# Shaping a minibinder for an Aeromicrobium PNKP phosphatase domain protein

The target was a polynucleotide kinase (PNKP) phosphatase domain-containing protein from Aeromicrobium, possibly a single domain of it. Its site combined hydrophobic loop residues with an adjoining helix rich in charged side chains.

Target sequence: MSESRPAVLFDLDGTLCDTRSIEHLVTGDEPDYRAFHAASARCPADPVVAEAARAAHREGRAVVIVSSREFIWRDLTMDWLVSHEIPYDGLYLRYSSDFRPAAVVKAELLGHVREDGFRPVAAWENHDAILDLWRESGIAEVHDARVESAQSP

Starting binder: MLRERVREALREEFEANGIDKREQEIAYDAVFALVRALEASDSGLSDDEKMEIIRGKIQQIIDEAKAAQ

Here is the predicted structure of the unmutated complex.
């Protein structure tokens, strides 16, 4: 059996994980991504996006996390997902020393997601370039978390 | 602290041994399962003692990953 499983893609930082309180660590002249990712362990889940992930799981869709967060934070990321009771069937991260733009990284990760037997049918994301990527990649239902989350005004 | 030392050790071993991306994922998860177990135990072990146990596990997993490549 090689049937693909319908999946919902979730971005992490700024989408599933509400990182607004720590965005200052990476928006200045000297961004500190190590501090940002360490601090993200204390950030809350967005309740709207978290419920979307839980609903997808209850409906039998795979929950697949796709993030440009570097792989070295995988342990922290898994702990965070568990502590916030986010079900997930896949976790795809930027590999170490990969300095390419997030859109390039996530395009590659989507290939891995599909190779692993997932068929993305929906996605949640907060960056225009990635939203465009998902729409161009045949994902029919693309949610802009800046509009559709608790983080939206 | 302990987790930072473990992350650094894994990065060094992956680079030194040319471990492919998917094997890195398996190794990372197996090692951090042990790390979580040691953190949860009331063993009285120092971070240095825990790190010694973890390095042994890292070496075992790296050897297995190299054999699979």
């Amino acid at each position: 059996m090689s049937e693909s499983r319908p999946a919902v893609l979730f971005d992490l930082d700024g989408t599933l994980c509400d990182t607004r309180s720590i965005e200052h660590l990476v928006t200045g002249d000297e961004p500190d991504y190590r501090a940002f990712h360490a601090a993200s362990a204390r950030c809350p889940a967005d309740p709207v996006v978290a419920e979307a992930a839980r609903a997808a799981h209850r409906e039998g869709r795979a929950v697949v996390i796709v993030s440009s967060r570097e792989f070295i934070w995988r342990d922290l990321t898994m702990d965070w997902l568990v502590s916030h009771e986010i079900p997930y069937d896949g976790l795809y991260l930027r590999y170490s020393s990969d300095f390419r733009p997030a859109a390039v990284v996530k395009a590659e990760l989507l290939g891995h997601v599909r190779e692993d037997g997932f068929r993305p049918v929906a996605a949640w994301e907060n960056h225009d370039a990635i939203l465009d990527l998902w729409r161009e990649s045949g994902i029919a239902e693309v949610h802009d978390a800046r509009v559709e989350s608790a983080q939206s005004p | 602290m302990l987790r930072e030392r473990v992350r650094e050790a894994l990065r060094e071993e992956f680079e030194a041994n040319g471990i492919d991306k998917r094997e890195q994922e398996i190794a990372y998860d197996a090692v951090f399962a042990l790390v979580r177990a040691l953190e949860a135990s009331d063993s009285g072990l120092s971070d240095d003692e825990k790190m010694e146990i973890i390095r042994g596990k890292i070496q075992q997993i790296i050897d297995e990953a190299k054999a699979a490549q």

Nothing was measured in the laboratory: all structures and effects on binding were a model's predictions.

The 69-residue binder engaged the site through two helices. From the first, Arg3 formed salt bridges with target Asp75 and Asp79, while Arg7 paired with Asp75 and lay against Ile72 and Trp73. From the second, Glu25 and Tyr28 met target Phe71, and Arg22, Asp29 and Arg36 paired with target Asp116, Arg74 and Asp79, respectively.

Throughout, Arg34 and residues numbered 70 or above belong to the target, and the rest to the binder. Each trial began from the best design so far, called the parent sequence.

## Trial 1: Positions 11 and 32

With leucine in place of Arg11 and methionine in place of Phe32, predicted affinity was far lower. Position 11 lost its salt bridge to target Glu70, and Arg22 its bridge to Asp116, while methionine still rested on Asp75. Neither change could be blamed individually.

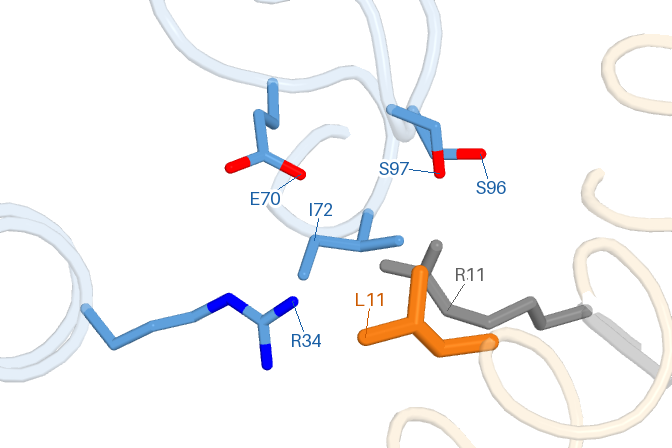
Leucine in place of Arg11 near target Arg34, Glu70 and Ile72, with the old side chain gray, the new one orange and target residues blue. Dashes in these pictures mark polar contacts in a single prediction; the text goes by what most predictions agree on, which may be fewer bonds.

## Trial 2: Positions 25 and 36

Aspartate in place of Glu25 and lysine in place of Arg36 were predicted to be very damaging. The original residues had contacted target Phe71, Asp75 and Asp79, but the variant could not be placed reliably. Both charges were preserved, suggesting that reach or shape mattered.

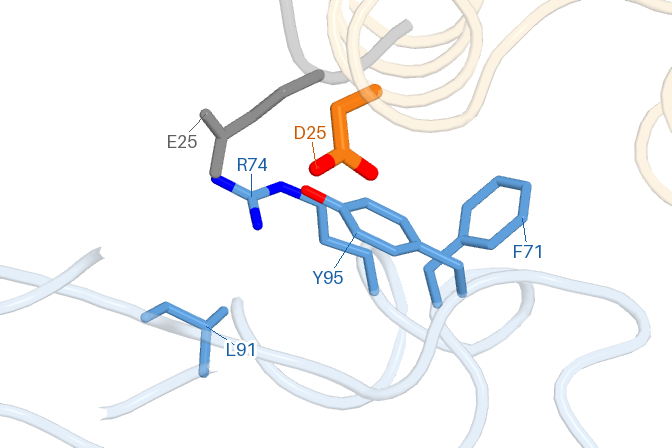
Aspartate in place of Glu25, with target Phe71, Arg74 and Tyr95.

## Trial 3: Position 4

Tryptophan in place of Glu4 increased predicted affinity and entered the parent sequence. Glutamate had made no stable contact, whereas tryptophan lay against target Arg34, Ile72 and Trp73. Its broad ring probably buried enough surface to outweigh the loss of Arg11's packing against Ile72.

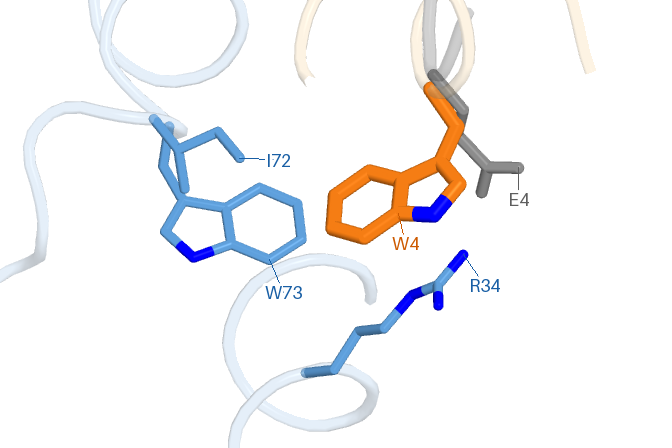
Tryptophan in place of Glu4, with target Arg34, Ile72 and Trp73.

## Trial 4: Positions 25 and 28

With arginine in place of Glu25 and phenylalanine in place of Tyr28, predicted affinity decreased sharply. The binder sat differently, and neither position held a lasting contact. A positive charge beside target Arg74 may have been responsible, as may removal of the tyrosine hydroxyl, since Tyr28 had hydrogen-bonded to Asp75 and the Ile72 backbone.

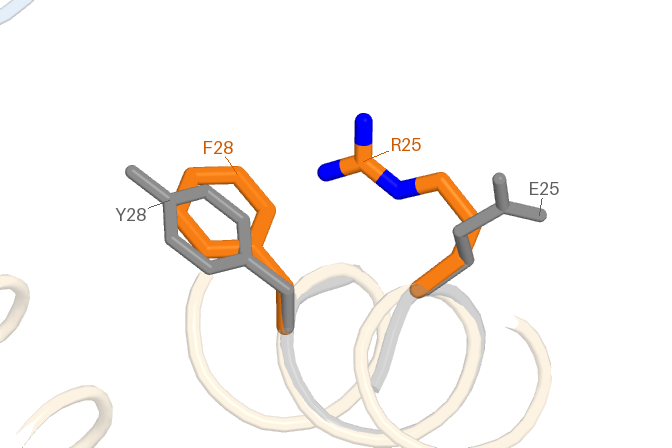
Arginine in place of Glu25 and phenylalanine in place of Tyr28, with the old binder superimposed on the new pose.

## Trial 5: Positions 8 and 11

Lysine in place of Glu8 and leucine in place of Arg11 were predicted to be advantageous, and both were carried forward. Both old residues had only grazed the target. Lysine made no persistent contact, but leucine settled against target Phe71 and Ile72, a plausible hydrophobic match, although its contribution was not isolated. This cast suspicion on the methionine in trial 1.

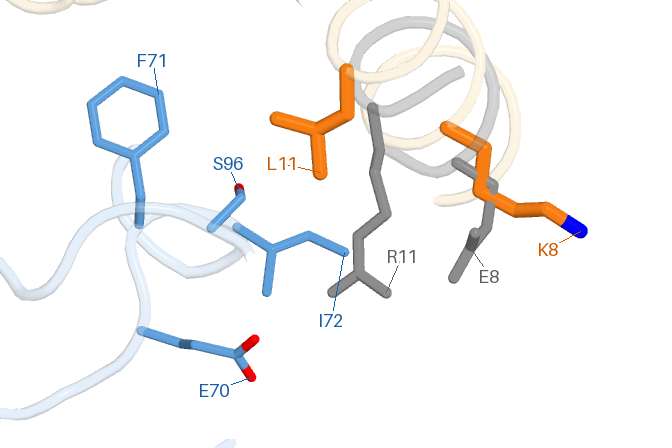
Lysine in place of Glu8 and leucine in place of Arg11, with target Glu70, Phe71 and Ile72.

## Trial 6: Positions 4 and 21

Isoleucine in place of Trp4 and leucine in place of Lys21 gave much lower predicted affinity. Isoleucine lost the ring's contacts with target Ile72 and Trp73. Leucine still met Tyr95 but could not replace lysine's salt bridge to Glu108. Either loss could have contributed.

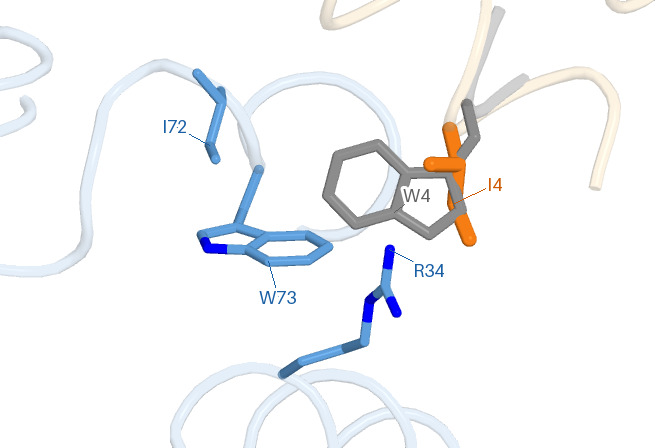
Isoleucine in place of Trp4, with target Arg34, Ile72 and Trp73.

## Trial 7: Positions 7 and 32

Alanine in place of Arg7 and serine in place of Phe32 greatly decreased predicted affinity. Alanine still touched target Trp73 but gave up Ile72 and the Asp75 salt bridge, while serine traded packing against Asp75 for a hydrogen bond. The binder shifted, and new contacts made by Trp4 and Leu10 apparently did not compensate.

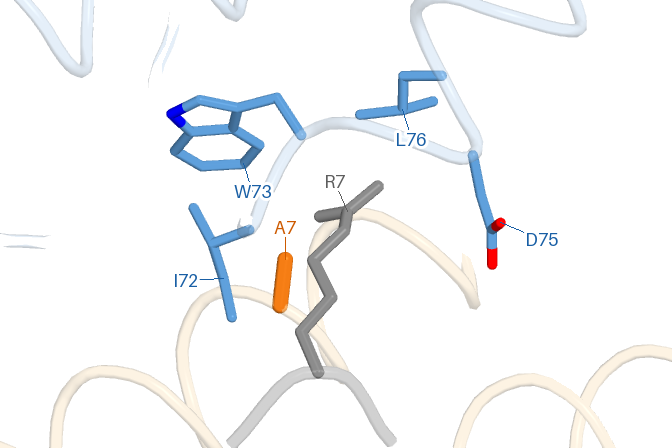
Alanine in place of Arg7, with target Ile72, Trp73 and Asp75.

## Trial 8: Position 29

Glutamate in place of Asp29 was predicted to be severely damaging. Aspartate had paired with target Arg74 and touched Met78; the variant's placement was uncertain. With charge unchanged, the extra methylene group presumably disturbed a close fit.

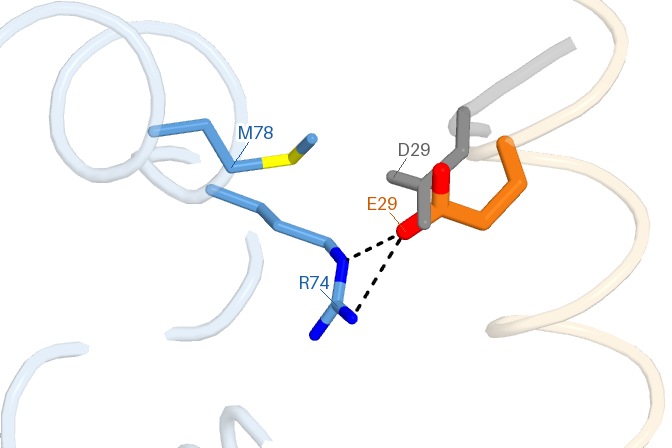
Glutamate in place of Asp29, with target Arg74 and Met78.

## Trial 9: Position 32

With leucine in place of Phe32, predicted affinity was far lower. Leucine still lay against target Asp75, and although Asp29 lost Met78, Arg7 and Tyr28 gained hydrogen bonds to the target backbone. These contacts did not explain so large a decrease.

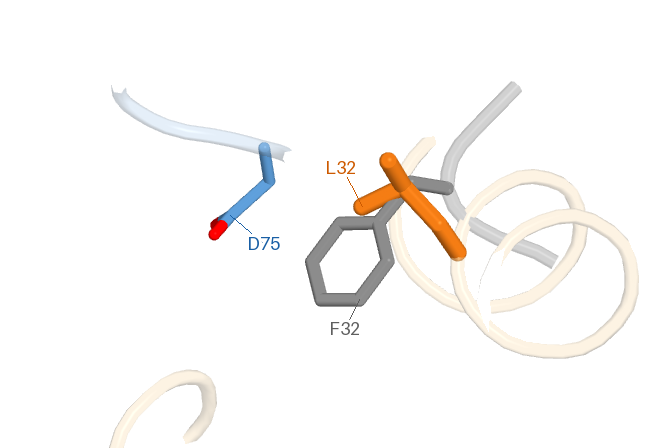
Leucine in place of Phe32, with target Asp75.

## Trial 10: Positions 24 and 32

Glutamate in place of Gln24 and methionine in place of Phe32 decreased predicted affinity steeply. Glutamine had only brushed target Phe71, whereas glutamate hydrogen-bonded to Ser96, and new salt bridges formed elsewhere. Methionine kept the Asp75 contact, but Asp29 again lost Met78. Given trial 9, removing the aromatic ring was a plausible cause.

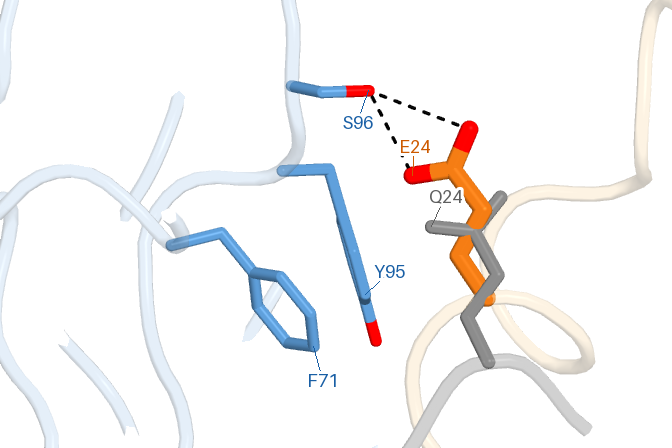
Glutamate in place of Gln24, with target Phe71, Tyr95 and Ser96.

## Trial 11: Positions 25 and 29

Aspartate in place of Glu25 and leucine in place of Asp29 were predicted to be highly damaging. No dependable arrangement of the complex emerged. Both original acids had contacted target Arg74, so shortening one and removing the other may have left that charge poorly partnered.

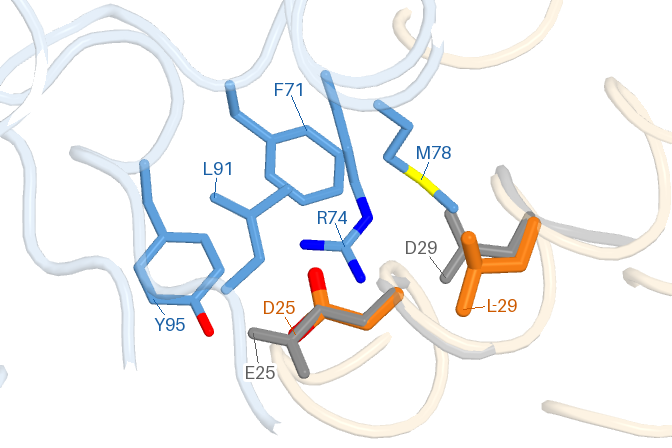
Aspartate in place of Glu25 and leucine in place of Asp29, overlaid on the parent's pose, with target Phe71, Arg74 and Met78.

## Trial 12: Positions 3 and 25

With histidine in place of Arg3 and isoleucine in place of Glu25, predicted affinity was much lower. The variant's position was too uncertain to assign contacts. Histidine, shorter and mostly neutral, was unlikely to reproduce arginine's bridges to target Asp75 and Asp79, and isoleucine removed an acid beside Arg74.

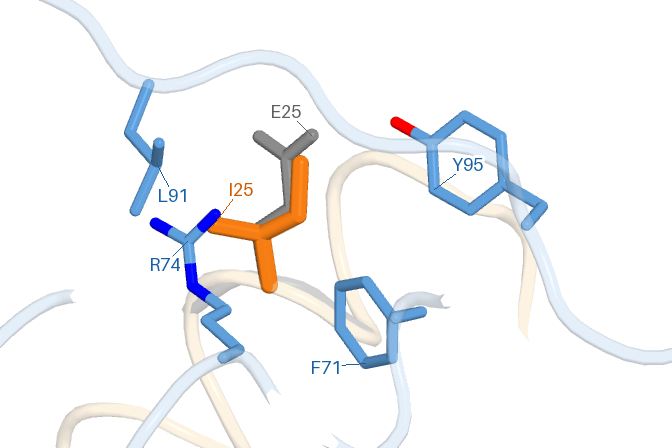
Isoleucine in place of Glu25, overlaid on the parent's pose, with target Phe71 and Arg74.

## Trial 13: Positions 4 and 25

Glutamate in place of Trp4 and isoleucine in place of Glu25 decreased predicted affinity. Position 4 exchanged packing against target Ile72 and Trp73 for a salt bridge to Arg34, while position 25 kept Phe71 but lost Arg74. The decline was milder than in trial 12, which shared the isoleucine, hinting that Arg3 mattered.

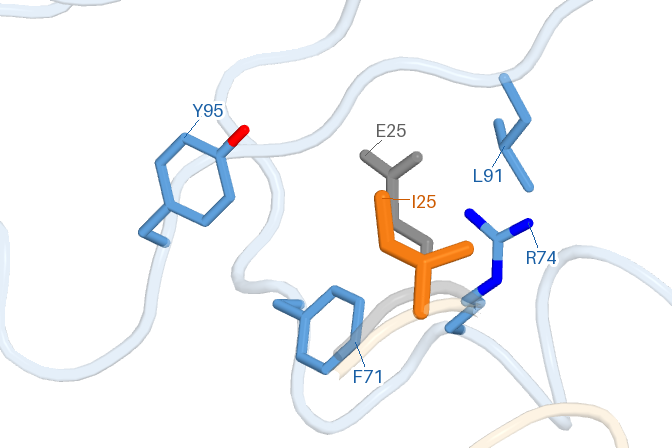
Isoleucine in place of Glu25, with target Phe71, Arg74 and Tyr95.

## Trial 14: Positions 7 and 22

Tyrosine in place of Arg7 and lysine in place of Arg22 were predicted to be strongly damaging. The complex could not be modelled with confidence. Tyrosine lacked the charge that had paired with target Asp75, and lysine may have reached Asp116 less readily.

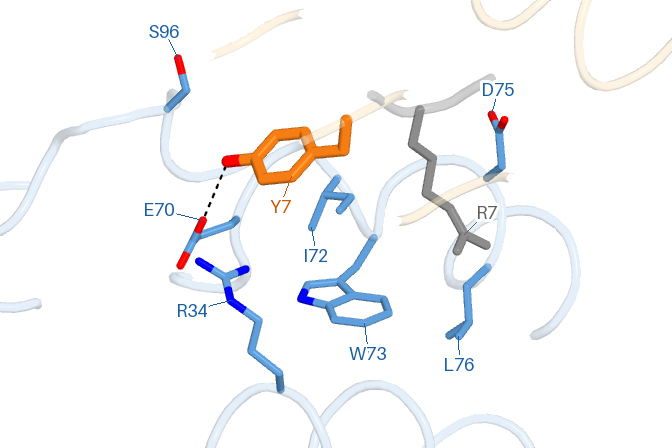
Tyrosine in place of Arg7, with target Ile72, Trp73 and Asp75.

## Trial 15: Position 14

Aspartate in place of Phe14 left predicted affinity far lower. A glancing contact with target Phe71 gave way to one with Ser96, and Asp29 lost Met78. These small differences explained little; phenylalanine may instead have supported the binder's own fold.

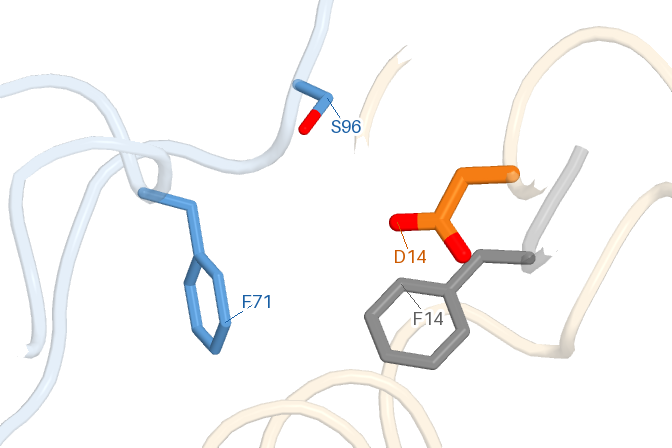
Aspartate in place of Phe14, with target Phe71 and Ser96.

## Trial 16: Position 7

With asparagine in place of Arg7, predicted affinity decreased greatly, and no reliable binding geometry was found. This change isolated position 7, suggesting that it needed arginine's length to lie along target Ile72 and Trp73, its charge to pair with Asp75, or both.

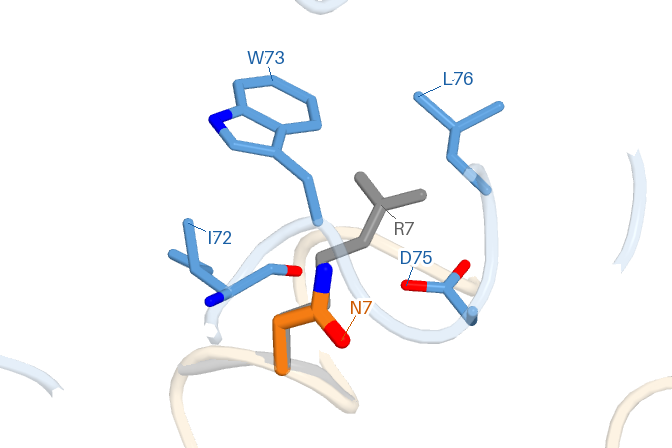
Asparagine in place of Arg7, overlaid on the parent's pose, with target Ile72, Trp73 and Asp75.

## Trial 17: Positions 21 and 28

Tyrosine in place of Lys21 and histidine in place of Tyr28 gave higher predicted affinity, and both were kept. Tyr21 gave up the salt bridge to target Glu108 but retained Tyr95, adding contact with Phe71 and a hydrogen bond to the Leu93 backbone. His28 still lay against Phe71, Arg74 and Asp75, replacing the earlier hydrogen bonds with one to the Asp75 backbone. Gln24 also settled onto Phe71. Fuller coverage of that ring may have helped, though neither change was tested alone.

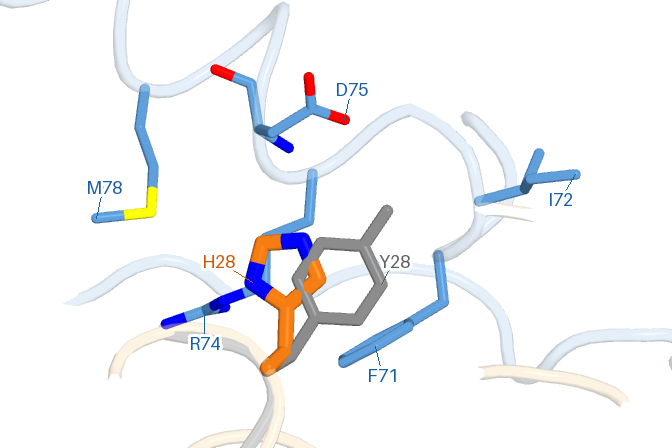
Histidine in place of Tyr28, with target Phe71, Arg74 and Asp75.

## What the target wants from a binder

Trial 17 produced the best design, with far higher predicted affinity than the start. It carried the new residues Trp4, Lys8, Leu11, Tyr21 and His28, and its interface was modelled with confidence.

Final binder: MLRWRVRKALLEEFEANGIDYREQEIAHDAVFALVRALEASDSGLSDDEKMEIIRGKIQQIIDEAKAAQ

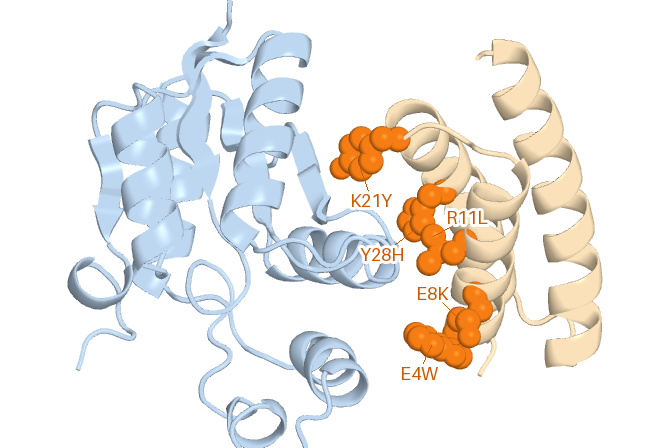
The final complex, with the target pale blue, the binder pale orange and side chains that differ from the start as orange spheres.

Over the target's loops, the predictions favored hydrophobic coverage: a large aromatic at binder position 4 against Ile72 and Trp73, leucine at 11 against Phe71 and Ile72, and tyrosine at 21 against Phe71 and Tyr95. A ring capable of hydrogen bonding suited position 28. Of these, only Trp4 was introduced alone.

Along the target's charged helices, they favored arginines at binder positions 3, 7 and 36 facing Asp75 and Asp79, Arg22 facing Asp116, and Glu25 and Asp29 facing Arg74. The evidence was most direct for Arg7 and Asp29.

The predictions disfavored removing these charges, replacing binder Phe14 or Phe32, and swapping in a like-charged side chain of different length, which at position 29 was enough by itself to lower predicted affinity sharply.